Swapping side chains on a minibinder for elongation factor 1 epsilon-1

The target is eukaryotic translation elongation factor 1 epsilon-1.

Target sequence: MAAAAELRLLEKSLGLKPGNKYSAQGERQIPVLQTNNGPSLMGLSTIATHLVKQASKEHLLGSTAEEKAMVQQWLEFRVTRVDGHSSKEDTQTLLKDLNSYLEDKVYLAGHNITLADILLYYGLHRFIVDLTVQEKEKYLNVSRWFCHIQHYPDIRQHLSSIVFIKNRLYANSH

Starting minibinder sequence: QSLSFLPLFPRLMRRFEAAVRAAEEAGVPDSDSEANRFEYEQAKELHEAFQEAYAQYLERQRQ

In silico complex, binder last:
Amino acid sequence: MAAAAELRLLEKSLGLKPGNKYSAQGERQIPVLQTNNGPSLMGLSTIATHLVKQASKEHLLGSTAEEKAMVQQWLEFRVTRVDGHSSKEDTQTLLKDLNSYLEDKVYLAGHNITLADILLYYGLHRFIVDLTVQEKEKYLNVSRWFCHIQHYPDIRQHLSSIVFIKNRLYANSH
Amino acid sequence: QSLSFLPLFPRLMRRFEAAVRAAEEAGVPDSDSEANRFEYEQAKELHEAFQEAYAQYLERQRQ
């Protein structure tokens, strides 16, 4: 997914009106936001943080210092591990690491949804929706997390969803 | 290692510190540009959050 298309998804998930103009700069296609009456903002993490503050949803950046640091580390993970690599081995290693992290967690940072969850959901979407049933079972915690995030209002929008037809996931949760 | 801090923590802490220092050297805190001051205040806030999180991590290691 092109960065501009994703930032438009984020605007909508945050409840912002469309109107921002995005471009991409350089060979790495770094997103740039041209603000009204101000200088441009560069980079997915900076732009997304700006949008969260414009939407008055600063809680999405984390509530405690530790949660804020965790959110920022996940944004860097998104930019360096998810966006920067396309090999099958890199993707498998990324999903393995993420699955291990999520073993005992509902959200990436703390106990509430944050910008980390939203941007990782968008960044991983192309990988997760194409997983086989066996691969979804292998990355069970990632699959559970992705399915949970996709059901938040206004996050998935027009994007394809994943389906969990797994008695174990639903039958054993209670 | 604990996943409370991803391995990117030291790199990000240095990045935010450098961003704050560079902005202060360029006079951004006194700039007429609200967007430039916004970016400066954001980097400063994150640098402070990283410092506090690191201090809390060190305190837990002593116990």

Every structure and binding effect described here is a computed prediction, not an experimental finding.

Round 1 makes the binder swaps L8->T + F9->T, and the predicted verdict is detrimental. In the first helix, L8 rests against target E76 and F77, and F9 against target A69 and Q73. The smaller, polar threonines give up that packing, though T9 hydrogen bonds to Q73. Lost hydrophobic surface is the likely cost, but neither swap can be singled out. The starting design remains the parent.

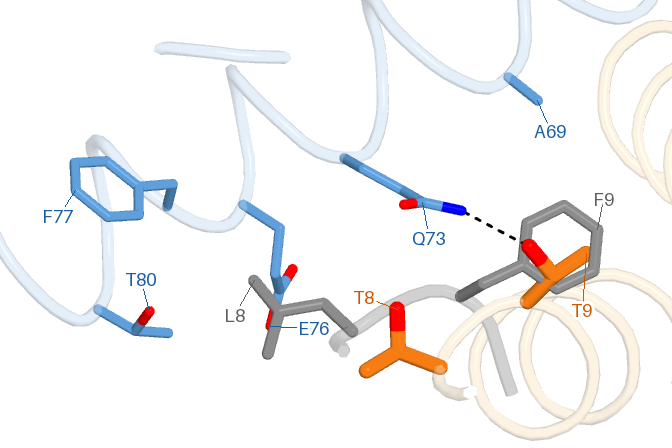
L8->T + F9->T, with old side chains in gray, new ones in orange, and target A69, Q73, E76, F77 and T80 in blue. Here and below, any dashes link polar atoms that lie close in one sampled model; the description keeps to bonds found in a majority of the models.

Under Q42->N in round 2, predicted binding is far better. Q42, in the binder's second helix, lies against target T49, while the shorter asparagine only grazes T49 and K53. Nearby, binder F38 gains contact with target T46, so trimming the side chain may let that ring settle in. This variant becomes the parent.

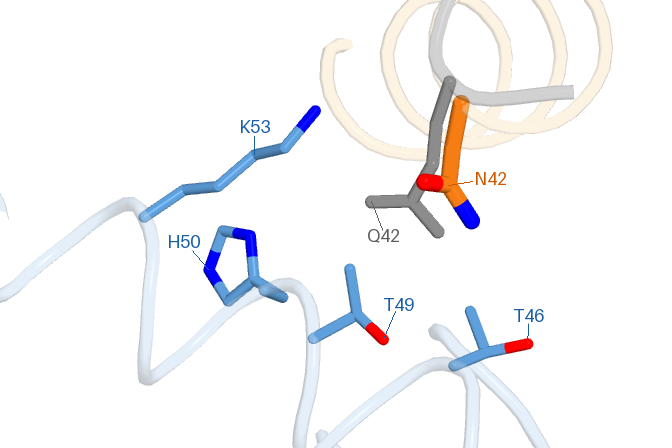
Q42->N beside target T46, T49, H50 and K53.

For F9->H in round 3, the model predicts greatly impaired binding. Histidine still meets target Q73 but leaves A69, and binder L8 loses target E76, although binder F50 picks up Q73. A smaller, more polar ring is probably a poor partner for alanine's methyl group. The parent keeps F9.

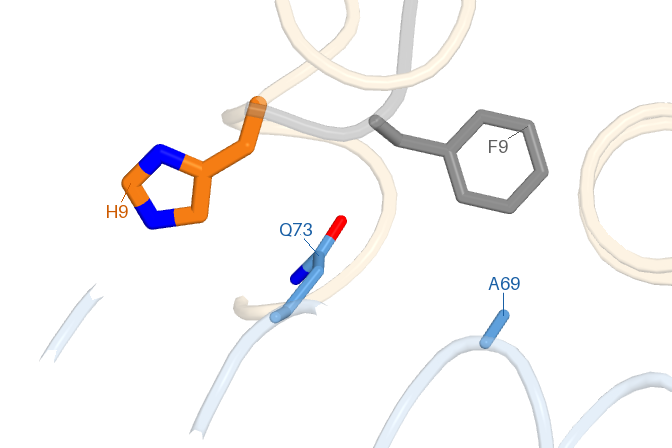
F9->H with target A69 and Q73.

When introduced in round 4, F38->Q is predicted to impair binding severely. The parent's phenylalanine nestles among target L41, T46, T49 and H50, a patch offering nonpolar surface and another ring. With flexible, polar glutamine there, the model cannot place the binder reliably. That suggests F38 is an anchor, and it stays.

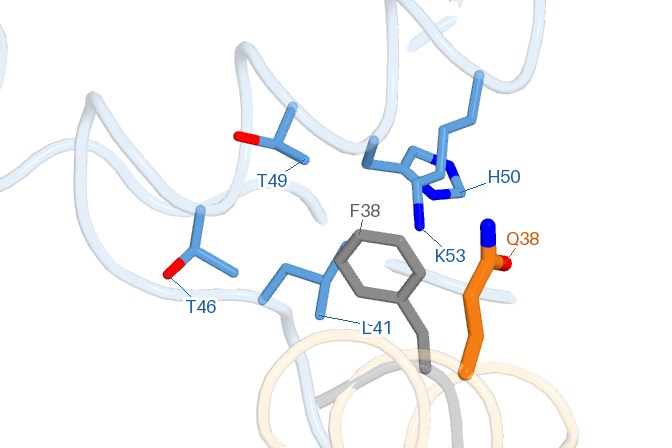
F38->Q, with the variant laid onto the parent's pose, among target L41, T46, T49, H50 and K53.

Relative to the parent, S33->A + A49->E in round 5 makes the modelled interaction far weaker. Binder S33, in a loop, only brushes target P39, whereas A49 on the second helix sits against target A65 and K68. The variant has no dependable docked position. Crowding by glutamate is plausible, but this pair alone cannot show it. Both swaps are dropped.

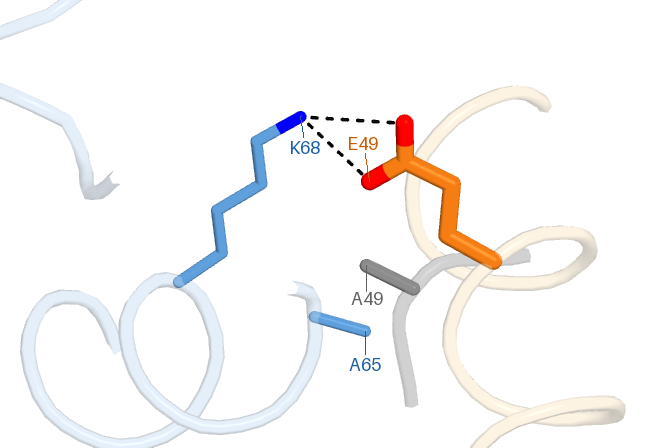
A49->E next to target A65 and K68.

Round 6 tries F5->N + N36->L, and the computed verdict is roughly inconsequential. Binder F5, in the opening loop, touches target M70, Q73 and W74. Asparagine instead meets target Y101 and forms a backbone hydrogen bond with Q73, while binder L6 moves onto M70 and Q73, perhaps compensating. Binder position 36 loses its faint touch on target P39. The parent is unchanged.

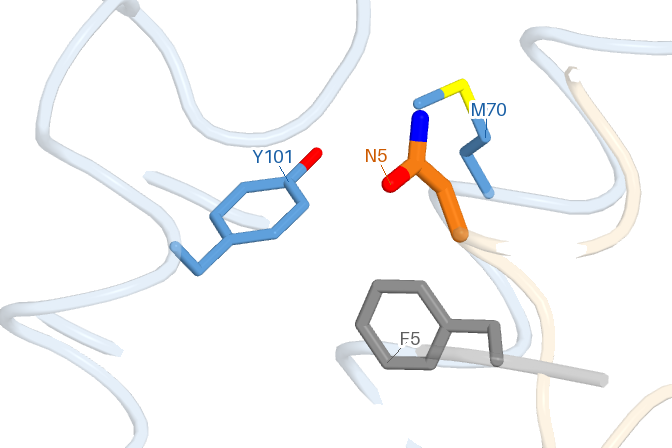
F5->N near target M70 and Y101, with the old binder laid onto the new pose.

Under F38->L in round 7, predicted binding is far worse. Leucine keeps the position hydrophobic, yet the ring's fit against target L41, T46, T49 and H50 gives way to an uncertain placement of the whole binder. Since glutamine fares similarly, this patch seems to need the size or flat shape of an aromatic ring. F38 is retained.

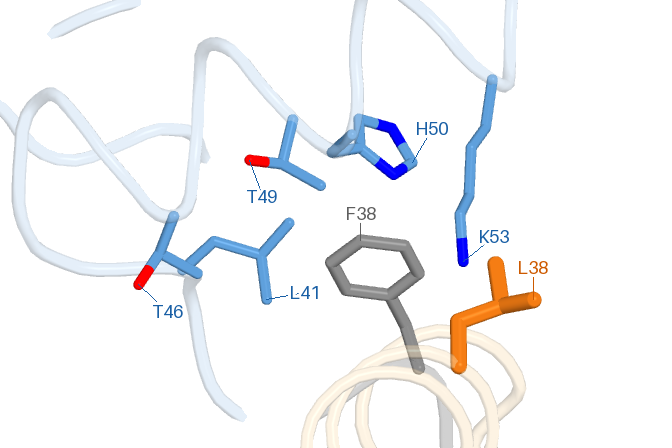
F38->L among target L41, T46, T49, H50 and K53.

The model's output for F5->Y in round 8 is impaired binding. Tyrosine stays against target M70 and makes a backbone hydrogen bond with Q73, but loses phenylalanine's packing with Q73 and W74. The added hydroxyl may be awkward to accommodate in this arrangement of the loop. The swap is set aside.

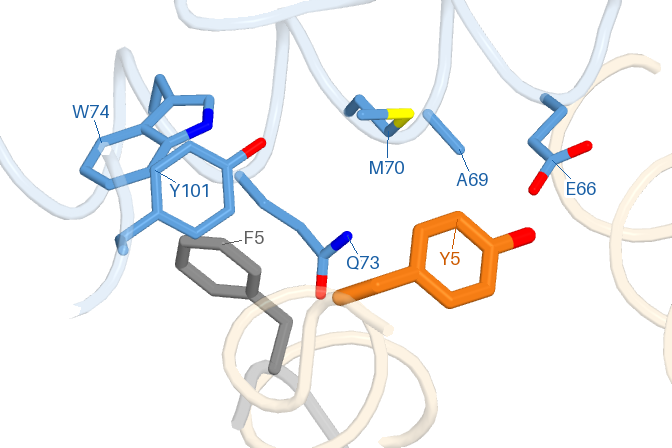
F5->Y with target E66, A69, M70, Q73, W74 and Y101.

Introduced together in round 9, Q1->N + F5->Y have essentially no effect on predicted binding. Binder Q1 barely reaches target S100 and F5 lies on target M70, Q73 and W74, but neither replacement holds a lasting contact. Instead, binder L8 gains target F77, and binder R11 forms a salt bridge with target E76, which may offset the loop's departure. Neither swap is kept.

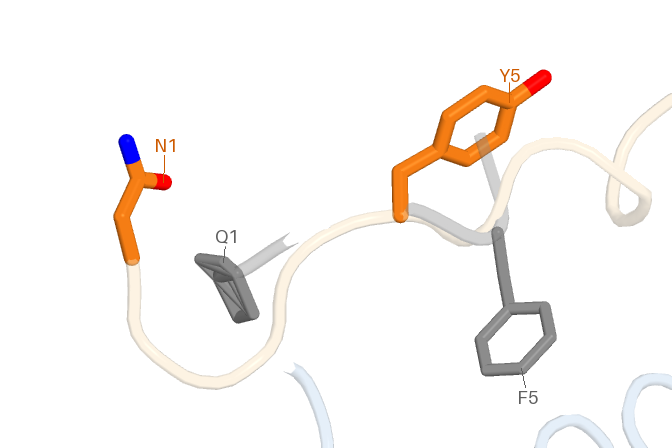
Q1->N + F5->Y, with the old binder laid onto the new pose and no target residue near enough to draw.

Compared with the parent, A49->E alone in round 10 makes the predicted interaction far weaker. Alanine's close fit against target A65 and K68 again gives way to an unreliable pose, so this swap is enough to reproduce the loss in round 5. A nearby lysine might seem to invite glutamate, but there is probably too little room. A49 stays.

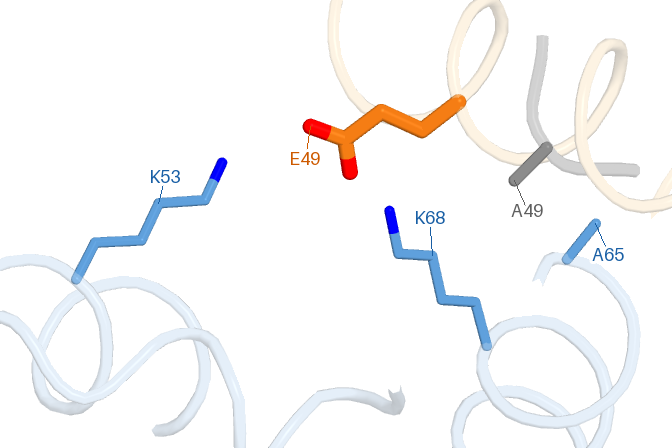
A49->E with target K53, A65 and K68.

Round 11 tests F9->D + E52->M, and the predicted verdict is detrimental. Aspartate trades the ring's packing on target A69 and Q73 for a backbone hydrogen bond to Q73, while methionine touches target A65 just as glutamate does. Binder P7 and F50 gain target Q73 and binder F16 gains target Q72, but binder F5 loses target W74 and binder L8 loses target E76. The missing ring is a possible cause, though the swaps are not separated. Both are discarded.

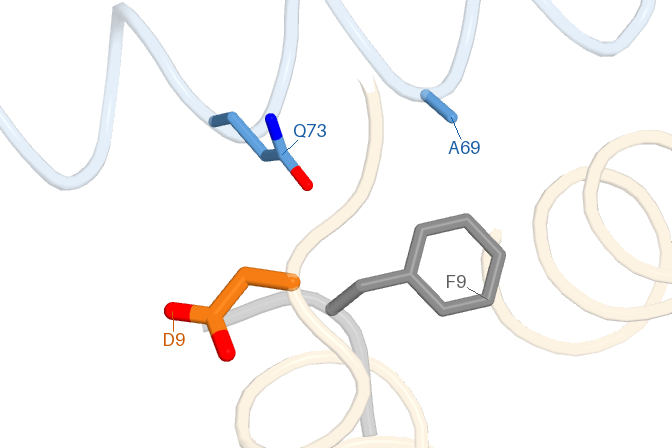
F9->D beside target A69 and Q73.

Under N42->L in round 12, modelled binding is better. Where asparagine skims target T49 and K53, leucine sits against T49, and binder F38 gains contact with K53. The original glutamine also reaches T49 yet ranks below both, so contact alone is not the explanation. A nonpolar side chain may better suit the threonine's methyl group and the neighboring F38 ring. The L42 variant becomes the parent.

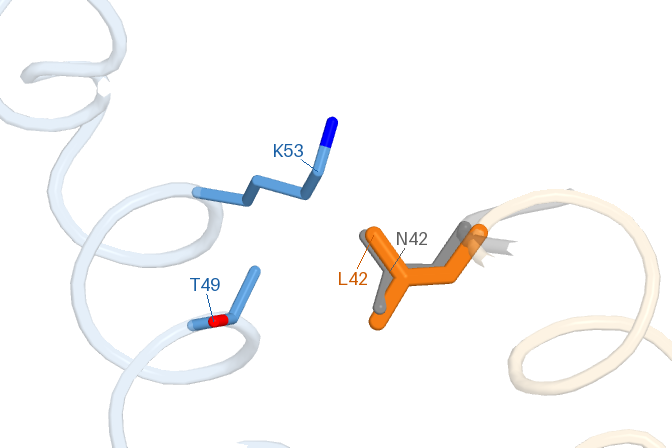
N42->L beside target T49 and K53.

For F5->N alone in round 13, the model predicts greatly impaired binding. In this parent, F5 has no stable contact with the target, and neither does its replacement, so the contacts do not explain the drop. The parent stands.

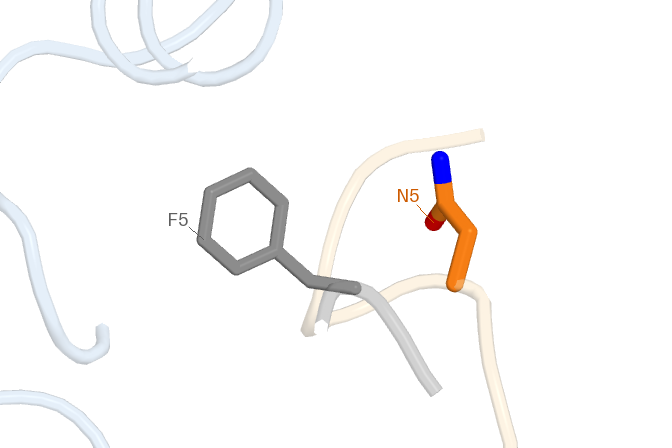
F5->N, with the old binder laid onto the new pose and no target residue within drawing range.

When introduced in round 14, F9->L impairs predicted binding. Leucine makes a backbone hydrogen bond with target Q73 but does not reproduce the ring's coverage of A69 and Q73. Binder F5 and F50 move onto Q73, while binder L8 loses target E76. Hydrophobicity alone appears insufficient here too, and F9 is kept.

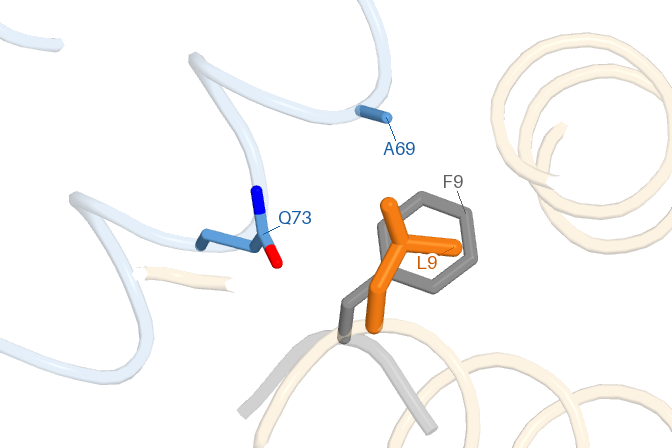
F9->L with target A69 and Q73.

Relative to the parent, L6->E in round 15 leaves the computed interaction neither clearly stronger nor weaker. Binder L6 only skirts target Q73 and F77, and glutamate makes no persistent contact. Binder L8 loses target E76 without evident cost. Position 6 seems peripheral enough to tolerate a charge, but the swap is not carried forward.

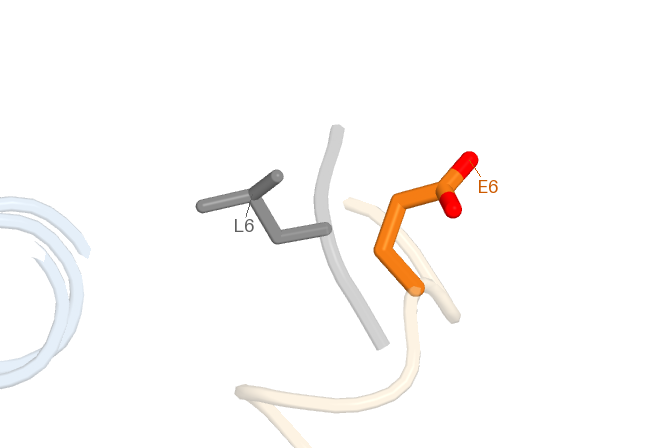
L6->E, with the old binder laid onto the new pose and no target residue close enough to show.

Round 16 brings L42->N + Q56->E, and the predicted verdict is strongly detrimental. Binder position 42 goes back to grazing target T49 and K53, and binder F38 loses K53. Binder Q56 lightly touches target E66, so glutamate there brings negative charges together. Backbone hydrogen bonds appear from binder F9 to target Q73 and binder D32 to target N37. Undoing round 12 probably explains part of the loss, and repulsion may add to it. Neither swap stays.

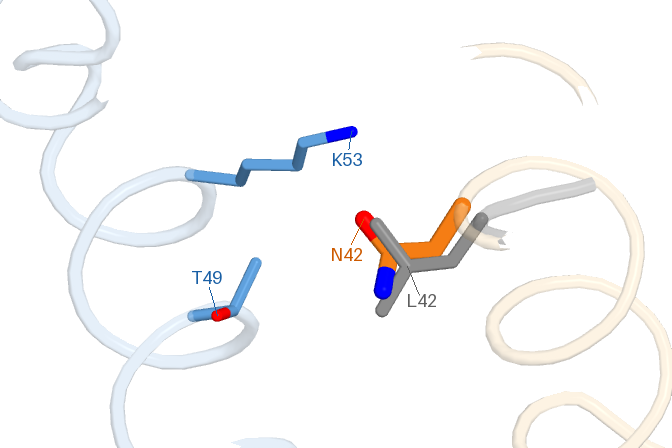
L42->N next to target T49 and K53.

Under F5->N + P10->L in round 17, predicted binding is better. Binder N5 just brushes target Q73, where F5 has no steady partner, and binder position 10 holds no contact before or after. Because F5->N alone does so poorly on the same parent, P10->L makes the difference in this pairing, though it is untested by itself. The contacts do not explain why; replacing proline may steady the first helix or reposition the loop before it. Both swaps are kept.

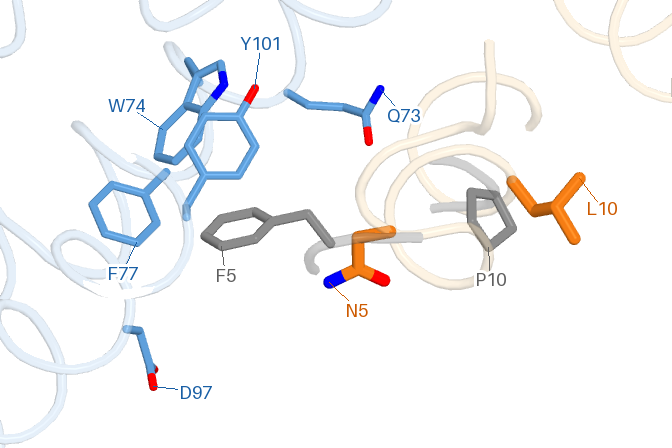
F5->N + P10->L with target Q73, W74, F77, D97 and Y101.

That variant is the best of the series. It differs from the start by F5->N + P10->L + Q42->L, ranks far above it in predicted binding, and has a confidently modelled interface.

Final sequence: QSLSNLPLFLRLMRRFEAAVRAAEEAGVPDSDSEANRFEYELAKELHEAFQEAYAQYLERQRQ

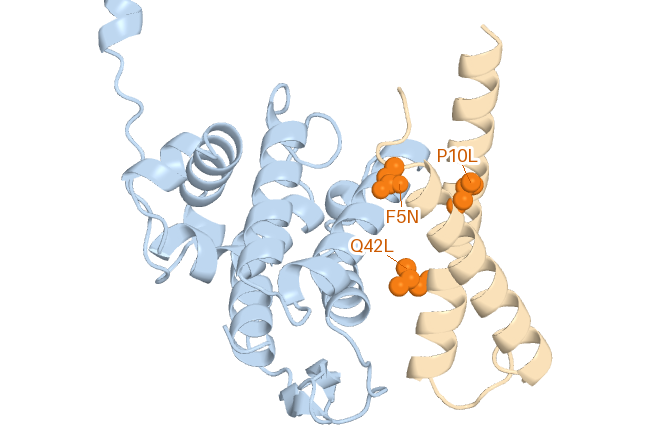
The whole final complex, with the target in pale blue, the binder in pale orange, and side chains that differ from the start as orange spheres.

Against this target, the predictions favor phenylalanine at binder position 9, over target A69 and Q73, and at position 38, among target L41, T46, H50 and K53. Every variant replacing either ring ranks lower, even with leucine. They also favor a small alanine at binder position 49, against target A65 and K68, and leucine at 42, against target T49, ahead of asparagine and well ahead of glutamine. Asparagine at binder position 5 is favored only alongside leucine at 10.

Around these positions, the final model places the binder's hydrophobic L8, L12, L46 and F50 along the target helix carrying A69, Q72, Q73 and E76. Salt bridges join binder R15, E45 and R60 to target E76, K53 and E66, respectively, although no swap tests them. The predictions argue against shrinking either central ring or making it polar, against putting glutamate at binder position 49 and, more tentatively, against a negative charge at binder position 56 beside target E66.